The target was a peptidase M15A C-terminal domain-containing protein from Marinobacter sp.

Target sequence: MIDWSDYPNFTEAEMRCKGFAKGLCSCGGQADMKPSFMMTLQRVRNAFGRPMVVNSGFRCPDYDKFLGGAGIHPKGRAADIRVSGENAYHLLGCAYAMDVWGIGLKQHGPWPGRFMHLDTMSGPKRPRIWSYT

Starting binder sequence: DEEEEDDEDLDALLSQEILRQMQRIAAKFRARAEKQRRKLGLSEDEIELLLARLFHQMMPFLRRGEKLSDEEIRRYIREFFERYERERRQ

Predicted starting complex, target first:
Amino acid sequence: MIDWSDYPNFTEAEMRCKGFAKGLCSCGGQADMKPSFMMTLQRVRNAFGRPMVVNSGFRCPDYDKFLGGAGIHPKGRAADIRVSGENAYHLLGCAYAMDVWGIGLKQHGPWPGRFMHLDTMSGPKRPRIWSYT
Amino acid sequence: DEEEEDDEDLDALLSQEILRQMQRIAAKFRARAEKQRRKLGLSEDEIELLLARLFHQMMPFLRRGEKLSDEEIRRYIREFFERYERERRQ
């Protein structure tokens, strides 16, 4: 059970699976984030020093599959942050310093659509930085 | 201002090089921080915050794709700690 007051710059609402409101899953808007990930994300936010707009936090398995995801967001250890330009470089450094070793980059195309995926997954495929096509 | 390089520098090729350089920098930074830990009284949380600051300061080199030698990285880290110590005394 997450006590969201431990993560003052983030809310349960912004972490809820977006698929339910869109009719793309039946999870009821789950927000099953891992406390350890949320603490890391809060530390990243403190170091970054600017608002972090969350495009996507938790995804239930059905919604993640619909989007073609790799099963990372369903584990509650990932968030997609709307960011572009110089702030993207700054966020990258903060995240890596805080042991966020899964970093996916959408840093091409129109600036409003740019984001950075941050996750605390472990194992042989981390650390890793990649770009979405 | 409008160096489009910033946005294009995060493509797949550049992101792998940036990761490699960040790994080298982090390893050398943590080695020096460990030697200084008792003298400076640094917690792990403080070391992570300082590393984030170091990355912010070194990112211009990484964005340009500059390949710093081990000696250049160690020098930059030494100067970083010297500045940090001066600032904390004020």
């Amino acid at each position: 059970m997450i006590d969201w007051s431990d993560y003052p710059n983030f809310t349960e609402a912004e972490m809820r699976c977006k698929g339910f409101a869109k009719g793309l899953c039946s999870c009821g808007g789950q927000a099953d984030m891992k406390p350890s990930f949320m603490m890391t994300l809060q530390r990243v936010r403190n170091a970054f020093g600017r608002p972090m707009v969350v495009n996507s936090g938790f995804r239930c398995p059905d919604y993640d599959k619909f989007l073609g995801g790799a099963g990372i967001h369903p584990k509650g250890r990932a968030a997609d942050i709307r960011v572009s330009g110089e702030n993207a470089y700054h966020l990258l450094g903060c995240a890596y310093a805080m042991d966020v070793w899964g970093i996916g980059l959408k840093q091409h195309g129109p600036w409003p659509g740019r984001f950075m995926h941050l996750d605390t997954m472990s194992g042989p495929k981390r650390p890793r930085i990649w770009s979405y096509t | 201002d409008e160096e489009e390089e910033d946005d294009e520098d995060l493509d797949a090729l550049l992101s792998q090089e940036i990761l490699r350089q960040m790994q080298r920098i982090a390893a050398k930074f943590r080695a020096r921080a460990e030697k200084q830990r008792r003298k400076l009284g640094l917690s792990e949380d403080e070391i992570e915050l300082l590393l984030a600051r170091l990355f912010h300061q070194m990112m211009p080199f990484l964005r340009r794709g500059e390949k710093l030698s081990d000696e250049e990285i160690r020098r930059y880290i030494r100067e970083f700690f010297e500045r940090y110590e001066r600032e904390r005394r004020q």

All structures and binding effects described here were predicted by computation, and none was measured.

## Design 1: D11N and R63F

Binder D11, in the N-terminal loop, grazed target S131, while R63, on the second helix, rested against target Y89. With asparagine and phenylalanine in their places, the design was predicted to bind far worse than the start, which remained the running best. N11 packed against S131 and F63 against target Y89 and L92, but the binder shifted and its L10 lost Y89. That displacement may have outweighed the new packing.

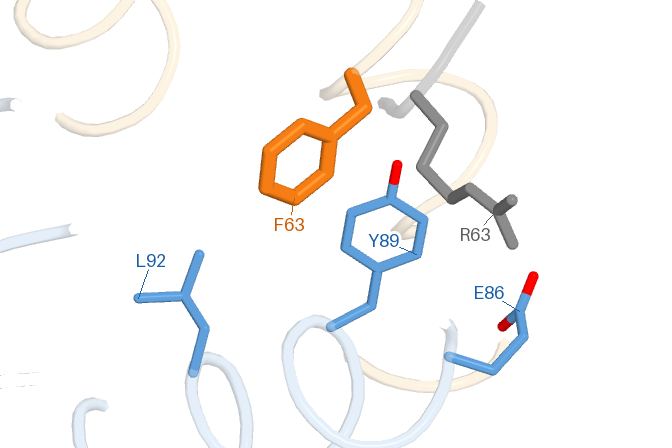
R63F beside target E86, Y89 and L92, with the old side chain in gray, the new one in orange and target residues in blue. Dashes in these pictures mark polar contacts in a single prediction; the text counts only contacts that most of the models share.

## Design 2: D9W and R63W

Tryptophan replaced both binder D9, a loop residue that only brushed target Y89, and R63, which lay against the same tyrosine. The calculation strongly disfavored the pair. No reliable binding pose emerged, so crowding around Y89 by the bulky rings was only a possible explanation.

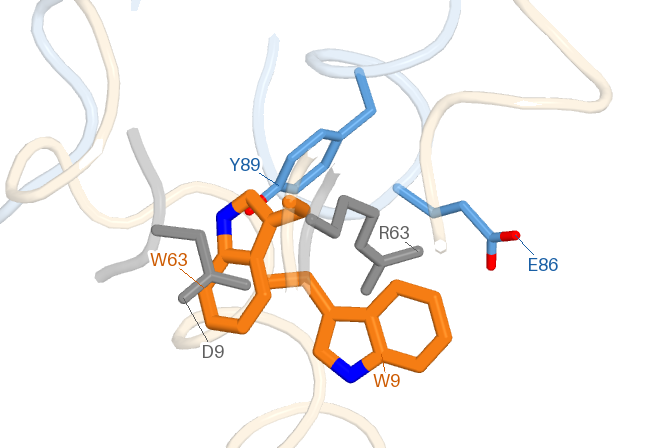
R63W and D9W near target E86 and Y89, with the variant laid onto the earlier design's pose.

## Design 3: L10K and R63P

Binder L10 reached from the loop to target Y89, L105 and Q107, and R63 also touched Y89. Changing them to lysine and proline was predicted to impair binding severely, and the binder could not be placed with confidence. Either could have been responsible: lysine brought charge to a largely hydrophobic patch, and proline tends to disrupt a helix.

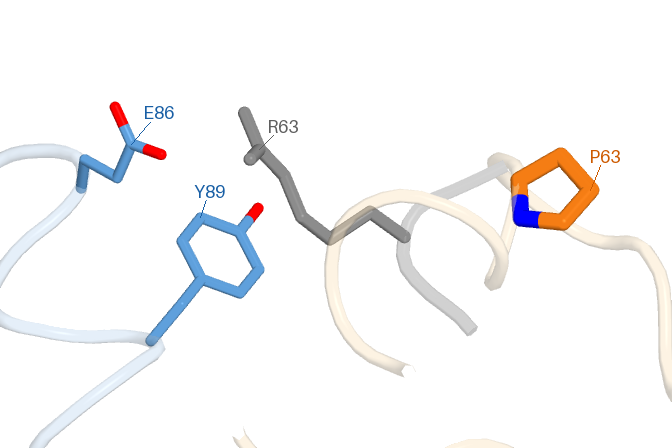
R63P near target E86 and Y89, with the variant superimposed on the earlier design's pose.

## Design 4: S15Y and R63F

Binder S15, on the first helix, made only glancing contact with target L105, I129 and S131. It became tyrosine, while R63, beside target Y89, became phenylalanine. This design underperformed badly in silico and had no dependable pose. Since R63F had already appeared in a much weaker design, the tyrosine could not be singled out.

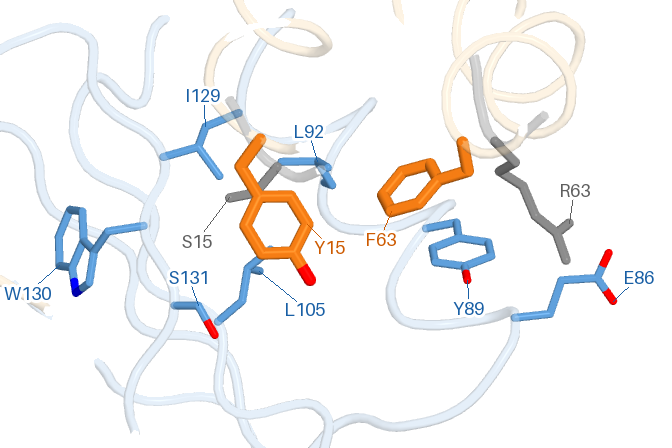
S15Y and R63F with target E86, Y89, L92, L105, I129, W130 and S131.

## Design 5: A52I and R63Y

Both substitutions lay on the binder's second helix, where A52 sat against target C94 and R63 against target Y89. The modelled interaction became much weaker, with no well-defined arrangement of the complex. A branched isoleucine may not have fitted where alanine met the target helix, although the loss of R63 was an equally plausible cause.

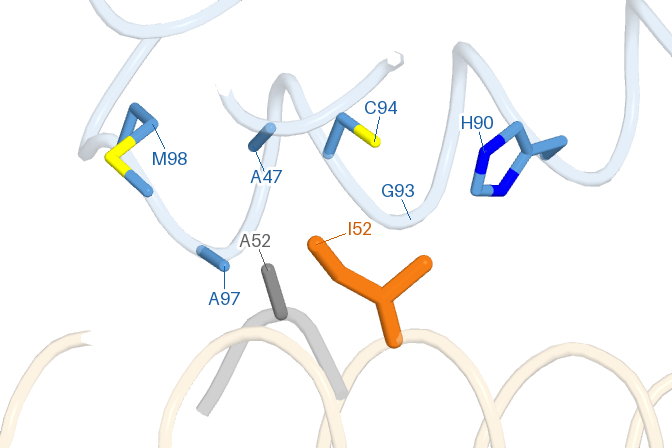
A52I among target A47, H90, G93, C94, A97 and M98.

## Design 6: L10G and D11K

In the binder's loop, glycine replaced L10, which contacted target Y89, L105 and Q107, and lysine replaced D11, which skimmed target S131. Predicted binding fell sharply, and the pose was uncertain. Glycine would have removed hydrophobic packing and loosened the loop, but the charge reversal next door might also have contributed.

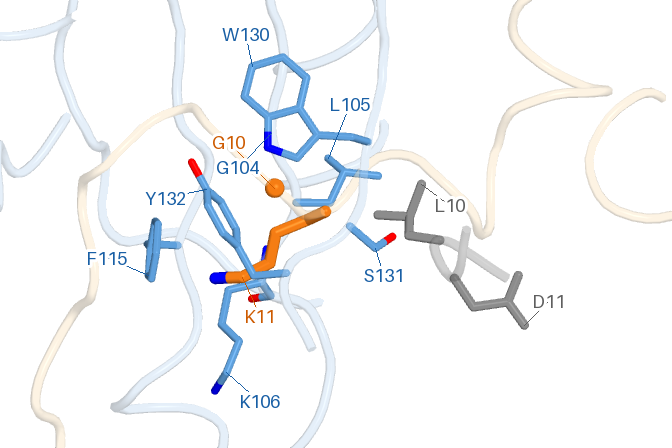
D11K and L10G near target L105, K106, F115, W130 and S131, with the variant laid onto the earlier design's pose.

## Design 7: L10M and S15L

Binder L10, on target Y89, L105 and Q107, became methionine, and S15, barely reaching target L105, I129 and S131, became leucine. The design was predicted to bind better and became the running best, carrying both substitutions forward.

The binder shifted, and L15 took over the Y89, L105 and Q107 patch. M10 held no stable contact, and binder L19 lost target R128. Covering this patch from a helix may have been more favorable than covering it from a flexible loop.

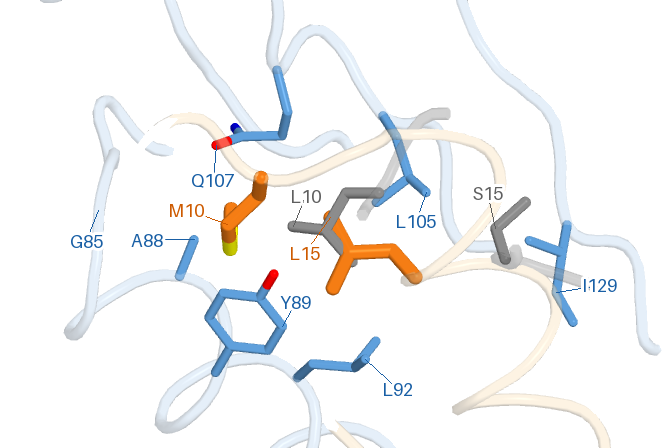
S15L and L10M with target A88, Y89, L92, L105, Q107 and I129.

## Design 8: D9K and F55Y

Binder D9, now lightly touching target Q107, H108 and R114, became lysine. F55, lying across target G93, Y96 and A97 from the second helix, became tyrosine. The pair underperformed the running best in silico and was dropped.

Y55 kept the same neighbors, K9 made a backbone hydrogen bond to target Y89, and binder Q23 gained one to Y96. These contacts did not explain the decline. A hydroxyl on a nonpolar surface, or a positive charge near R114, may have been costly.

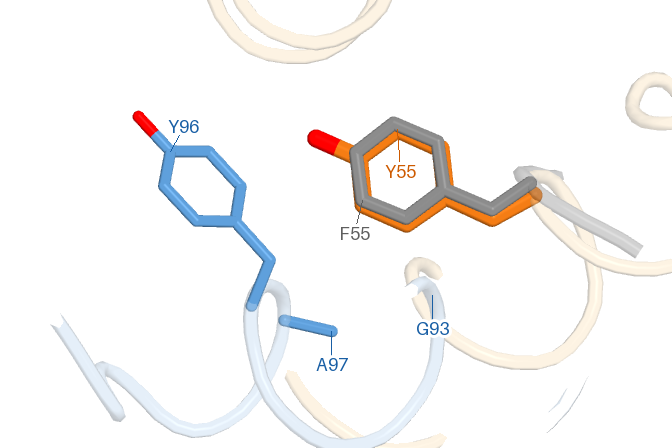
F55Y against target G93, Y96 and A97.

## Design 9: D45L and L49M

On the binder's second helix, D45 engaged target R43 through packing, a salt bridge and a backbone hydrogen bond, while L49 touched target M98. Substituting leucine and methionine left predicted binding about the same, and the running best stood. L45 kept only the packing on R43, and M49 lay against target N46 and A47 instead of M98. A gain at one position may have offset a loss at the other.

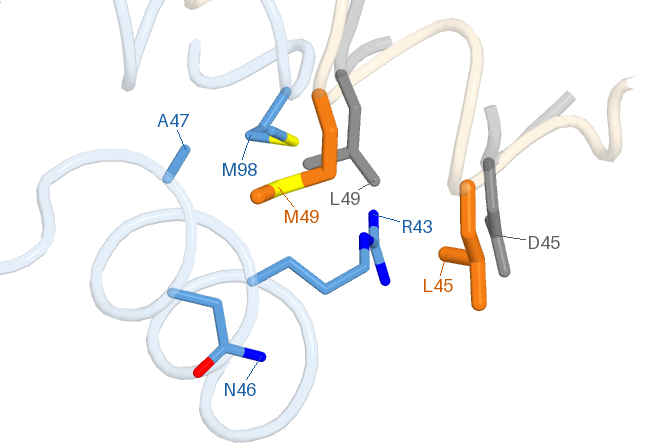
L49M and D45L beside target R43, N46, A47 and M98.

## Design 10: M22W and R63F

Binder M22, on the first helix, packed against target L92 and Y96. R63 touched target Y89 and, in the running best, also formed a salt bridge with target E86. Placing aromatic rings at both positions was heavily disfavored by the calculation, which found no trustworthy pose. Tryptophan may have been too large for the methionine's site, and phenylalanine could not pair with E86.

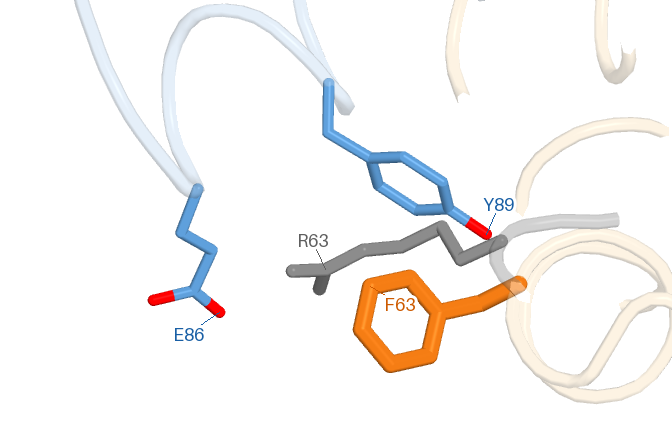
R63F next to target E86 and Y89.

## Design 11: E5L and R63Y

Leucine replaced binder E5, a loop residue with no lasting target contact, and tyrosine replaced R63, the partner of target E86 and Y89. The design was predicted to bind far worse and lacked a credible pose. R63 was the likelier cause, since every design that replaced it had fared very poorly, although it was never changed alone.

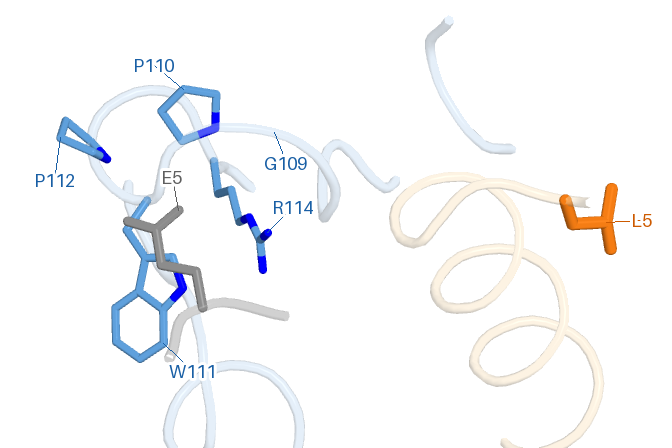
E5L near target G109, P110, W111, P112 and R114, with the variant superimposed on the earlier design's pose.

## Design 12: L15Y and Q16V

Binder L15 covered target Y89, L105 and Q107, and its neighbor Q16 touched target I129 and hydrogen-bonded to S131. With tyrosine and valine there, the modelled interaction was essentially unchanged, and neither was kept. The binder moved, Y15 retained only L105, and V16 had no persistent partner. The contacts did not explain this tolerance, but it suggested that tyrosine at 15 was not inherently harmful.

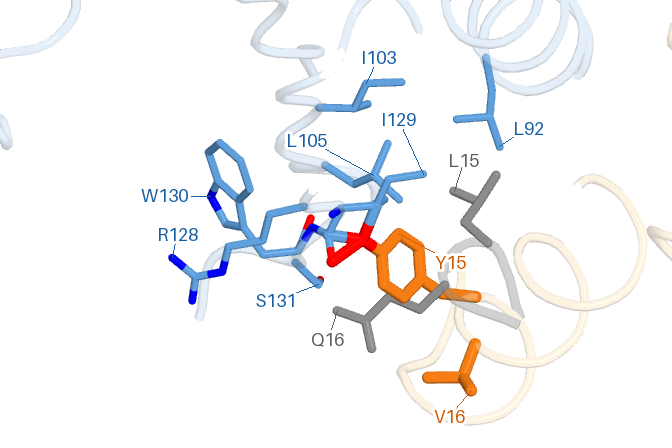
L15Y and Q16V near target L92, I103, L105, I129, W130 and S131.

## Design 13: E5K and F55H

Binder E5, with no regular partner on the target, became lysine, and F55, on target G93, Y96 and A97, became histidine. A large loss of binding was predicted, and no pose was convincing. As with F55Y, a more polar ring accompanied a decline, suggesting that this surface preferred phenylalanine, though neither substitution was tested alone.

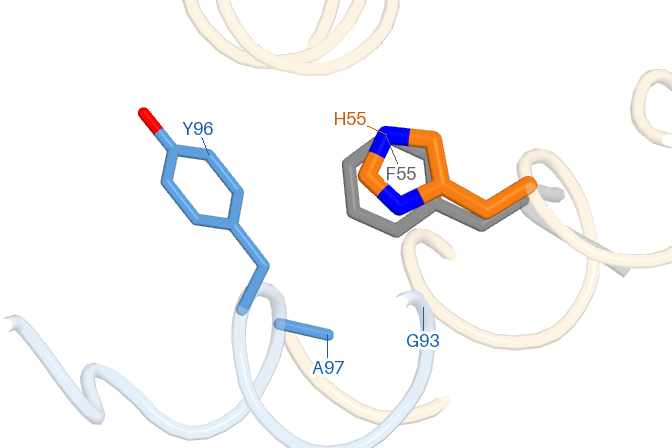
F55H beside target G93, Y96 and A97.

## Design 14: Q16M and L49M

Methionine replaced both binder Q16, which contacted target I129 and S131, and L49, which contacted target M98. This design outperformed the running best in silico and took its place.

M16 gave up the hydrogen bond to S131 but spread across target L105, I129, W130 and S131. M49 bridged target A47 and M98, and binder M59 gained target H90. Long, flexible, nonpolar side chains probably followed these surfaces more closely, although the credit could not be divided between them.

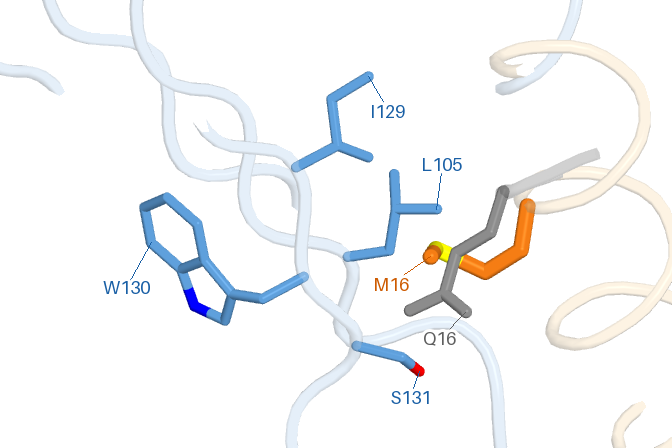
Q16M against target L105, I129, W130 and S131.

## Design 15: D9E and D45L

Binder D9, just touching target H108, was lengthened to glutamate, and D45, which packed on target R43 and made a backbone hydrogen bond to it, became leucine. The modelled interaction weakened greatly, and both were discarded.

E9 packed on H108, and L45 stayed against R43 without the hydrogen bond. Binder M10 gained target Y89 and Q107, and L15 gained L105, but D11 lost its contacts with Y89 and its salt bridge to target R114. Because D45L had been tolerated alongside L49M earlier, the loop rearrangement may have mattered here.

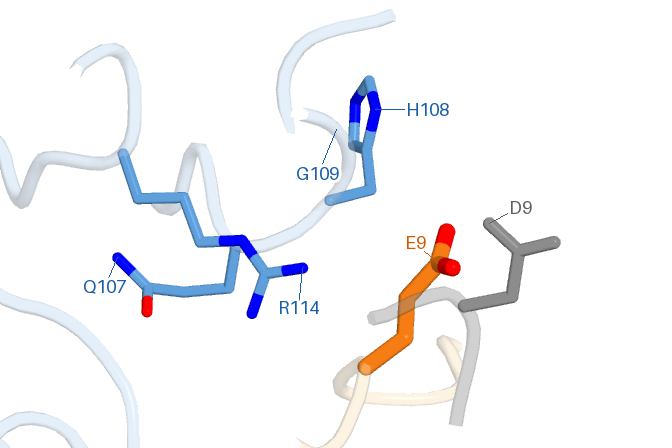
D9E near target Q107, H108, G109 and R114.

## Design 16: D9E and Q23H

The same substitution at binder D9, beside target H108, was paired with histidine at Q23, a first-helix residue at the fringe of target Y96. The combination was predicted to impair binding, so the running best was retained.

E9 again packed on H108, H23 hydrogen-bonded to Y96, and binder R63 paired with target E86, while M59 lost target H90. The mostly added contacts offered little explanation, but D9E was common to both weakened designs, hinting that the shorter aspartate suited the loop.

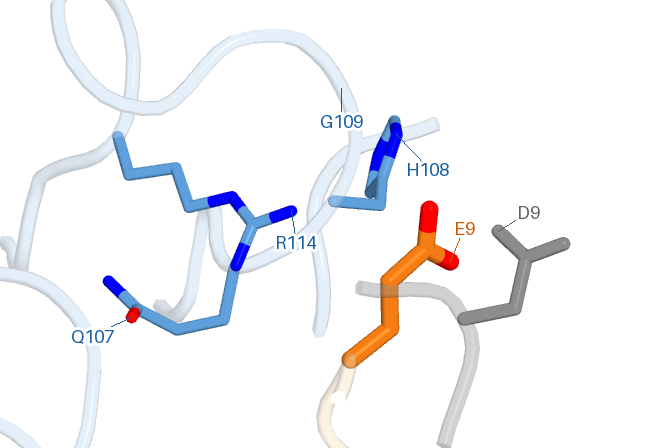
D9E alongside target Q107, H108, G109 and R114.

## Design 17: M22A and M49L

Binder M22, nestled against target L92, G93 and Y96, was cut back to alanine, and M49, on target A47 and M98, reverted to leucine. The calculation disfavored this design by a wide margin and could not settle on a pose. Leucine at 49 had supported a defined complex before, so the lost packing at 22 was the more probable cause.

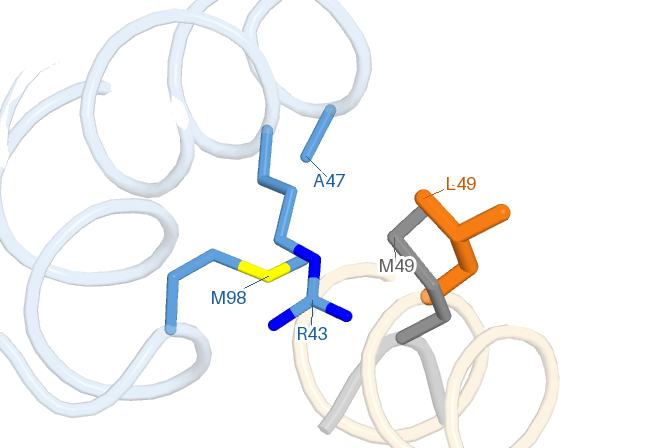
M49L near target R43, A47 and M98.

## Design 18: A12P and E48K

Binder A12, at the start of the first helix, touched target Q107. E48, on the second helix, packed on target M98 and formed a salt bridge with R43, but also sat close to the like-charged target D99. With proline and lysine substituted, the design was predicted to bind better and became the running best.

K48 kept M98 and paired with D99, plausibly turning repulsion into attraction. P12 made no consistent contact, but proline is well tolerated at a helix start and may have redirected the loop. Binder D11 released target Y89 and R114, while M10 settled on Y89 and L105 and formed a backbone-to-backbone hydrogen bond with Q107. Either substitution could have supplied the gain.

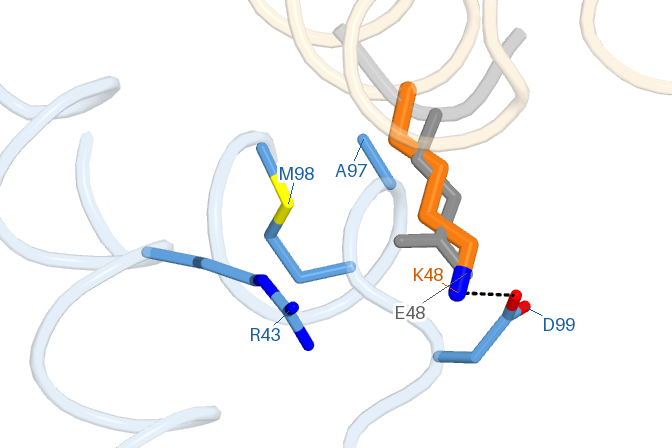
E48K beside target R43, A97, M98 and D99.

## What the predictions favored

The best design overall was design 18, carrying L10M, A12P, S15L, Q16M, E48K and L49M. It was predicted to bind far better than the start, with a confidently modelled interface.

Final binder sequence: DEEEEDDEDMDPLLLMEILRQMQRIAAKFRARAEKQRRKLGLSEDEIKMLLARLFHQMMPFLRRGEKLSDEEIRRYIREFFERYERERRQ

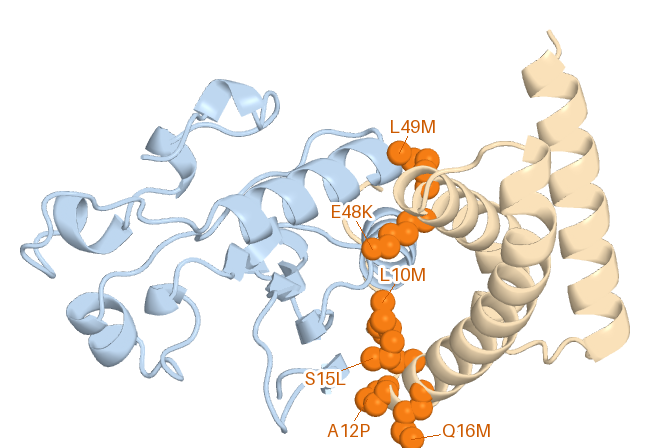
The whole final complex, with the target in pale blue, the binder in pale orange and the side chains that differ from the start as orange spheres.

The predictions favored nonpolar coverage of the target helix from Y89 to M98. Binder I18 and M59 met Y89, L19 and M22 met L92, A52 met C94, and F55 lay over G93, Y96 and A97, with M49 reaching N46, A47 and M98. Flexible aliphatic side chains also suited target L105, covered by binder M10 and L15. M16 arrived with a predicted gain but was not among the final contacts.

Around this core, the calculations favored complementary polar groups: binder R30 and K48 at target D99, D45 at R43, D9 at R114, and H56 at H90. They also favored keeping binder R63 against target Y89.

Although substitutions always came in pairs, the predictions argued against aromatic residues or proline at binder 63, more polar rings at 55, alanine or tryptophan at 22, glycine or lysine at 10, and replacing the aspartate at 9. Isoleucine at 52 remained suspect, as did an acidic side chain facing target D99.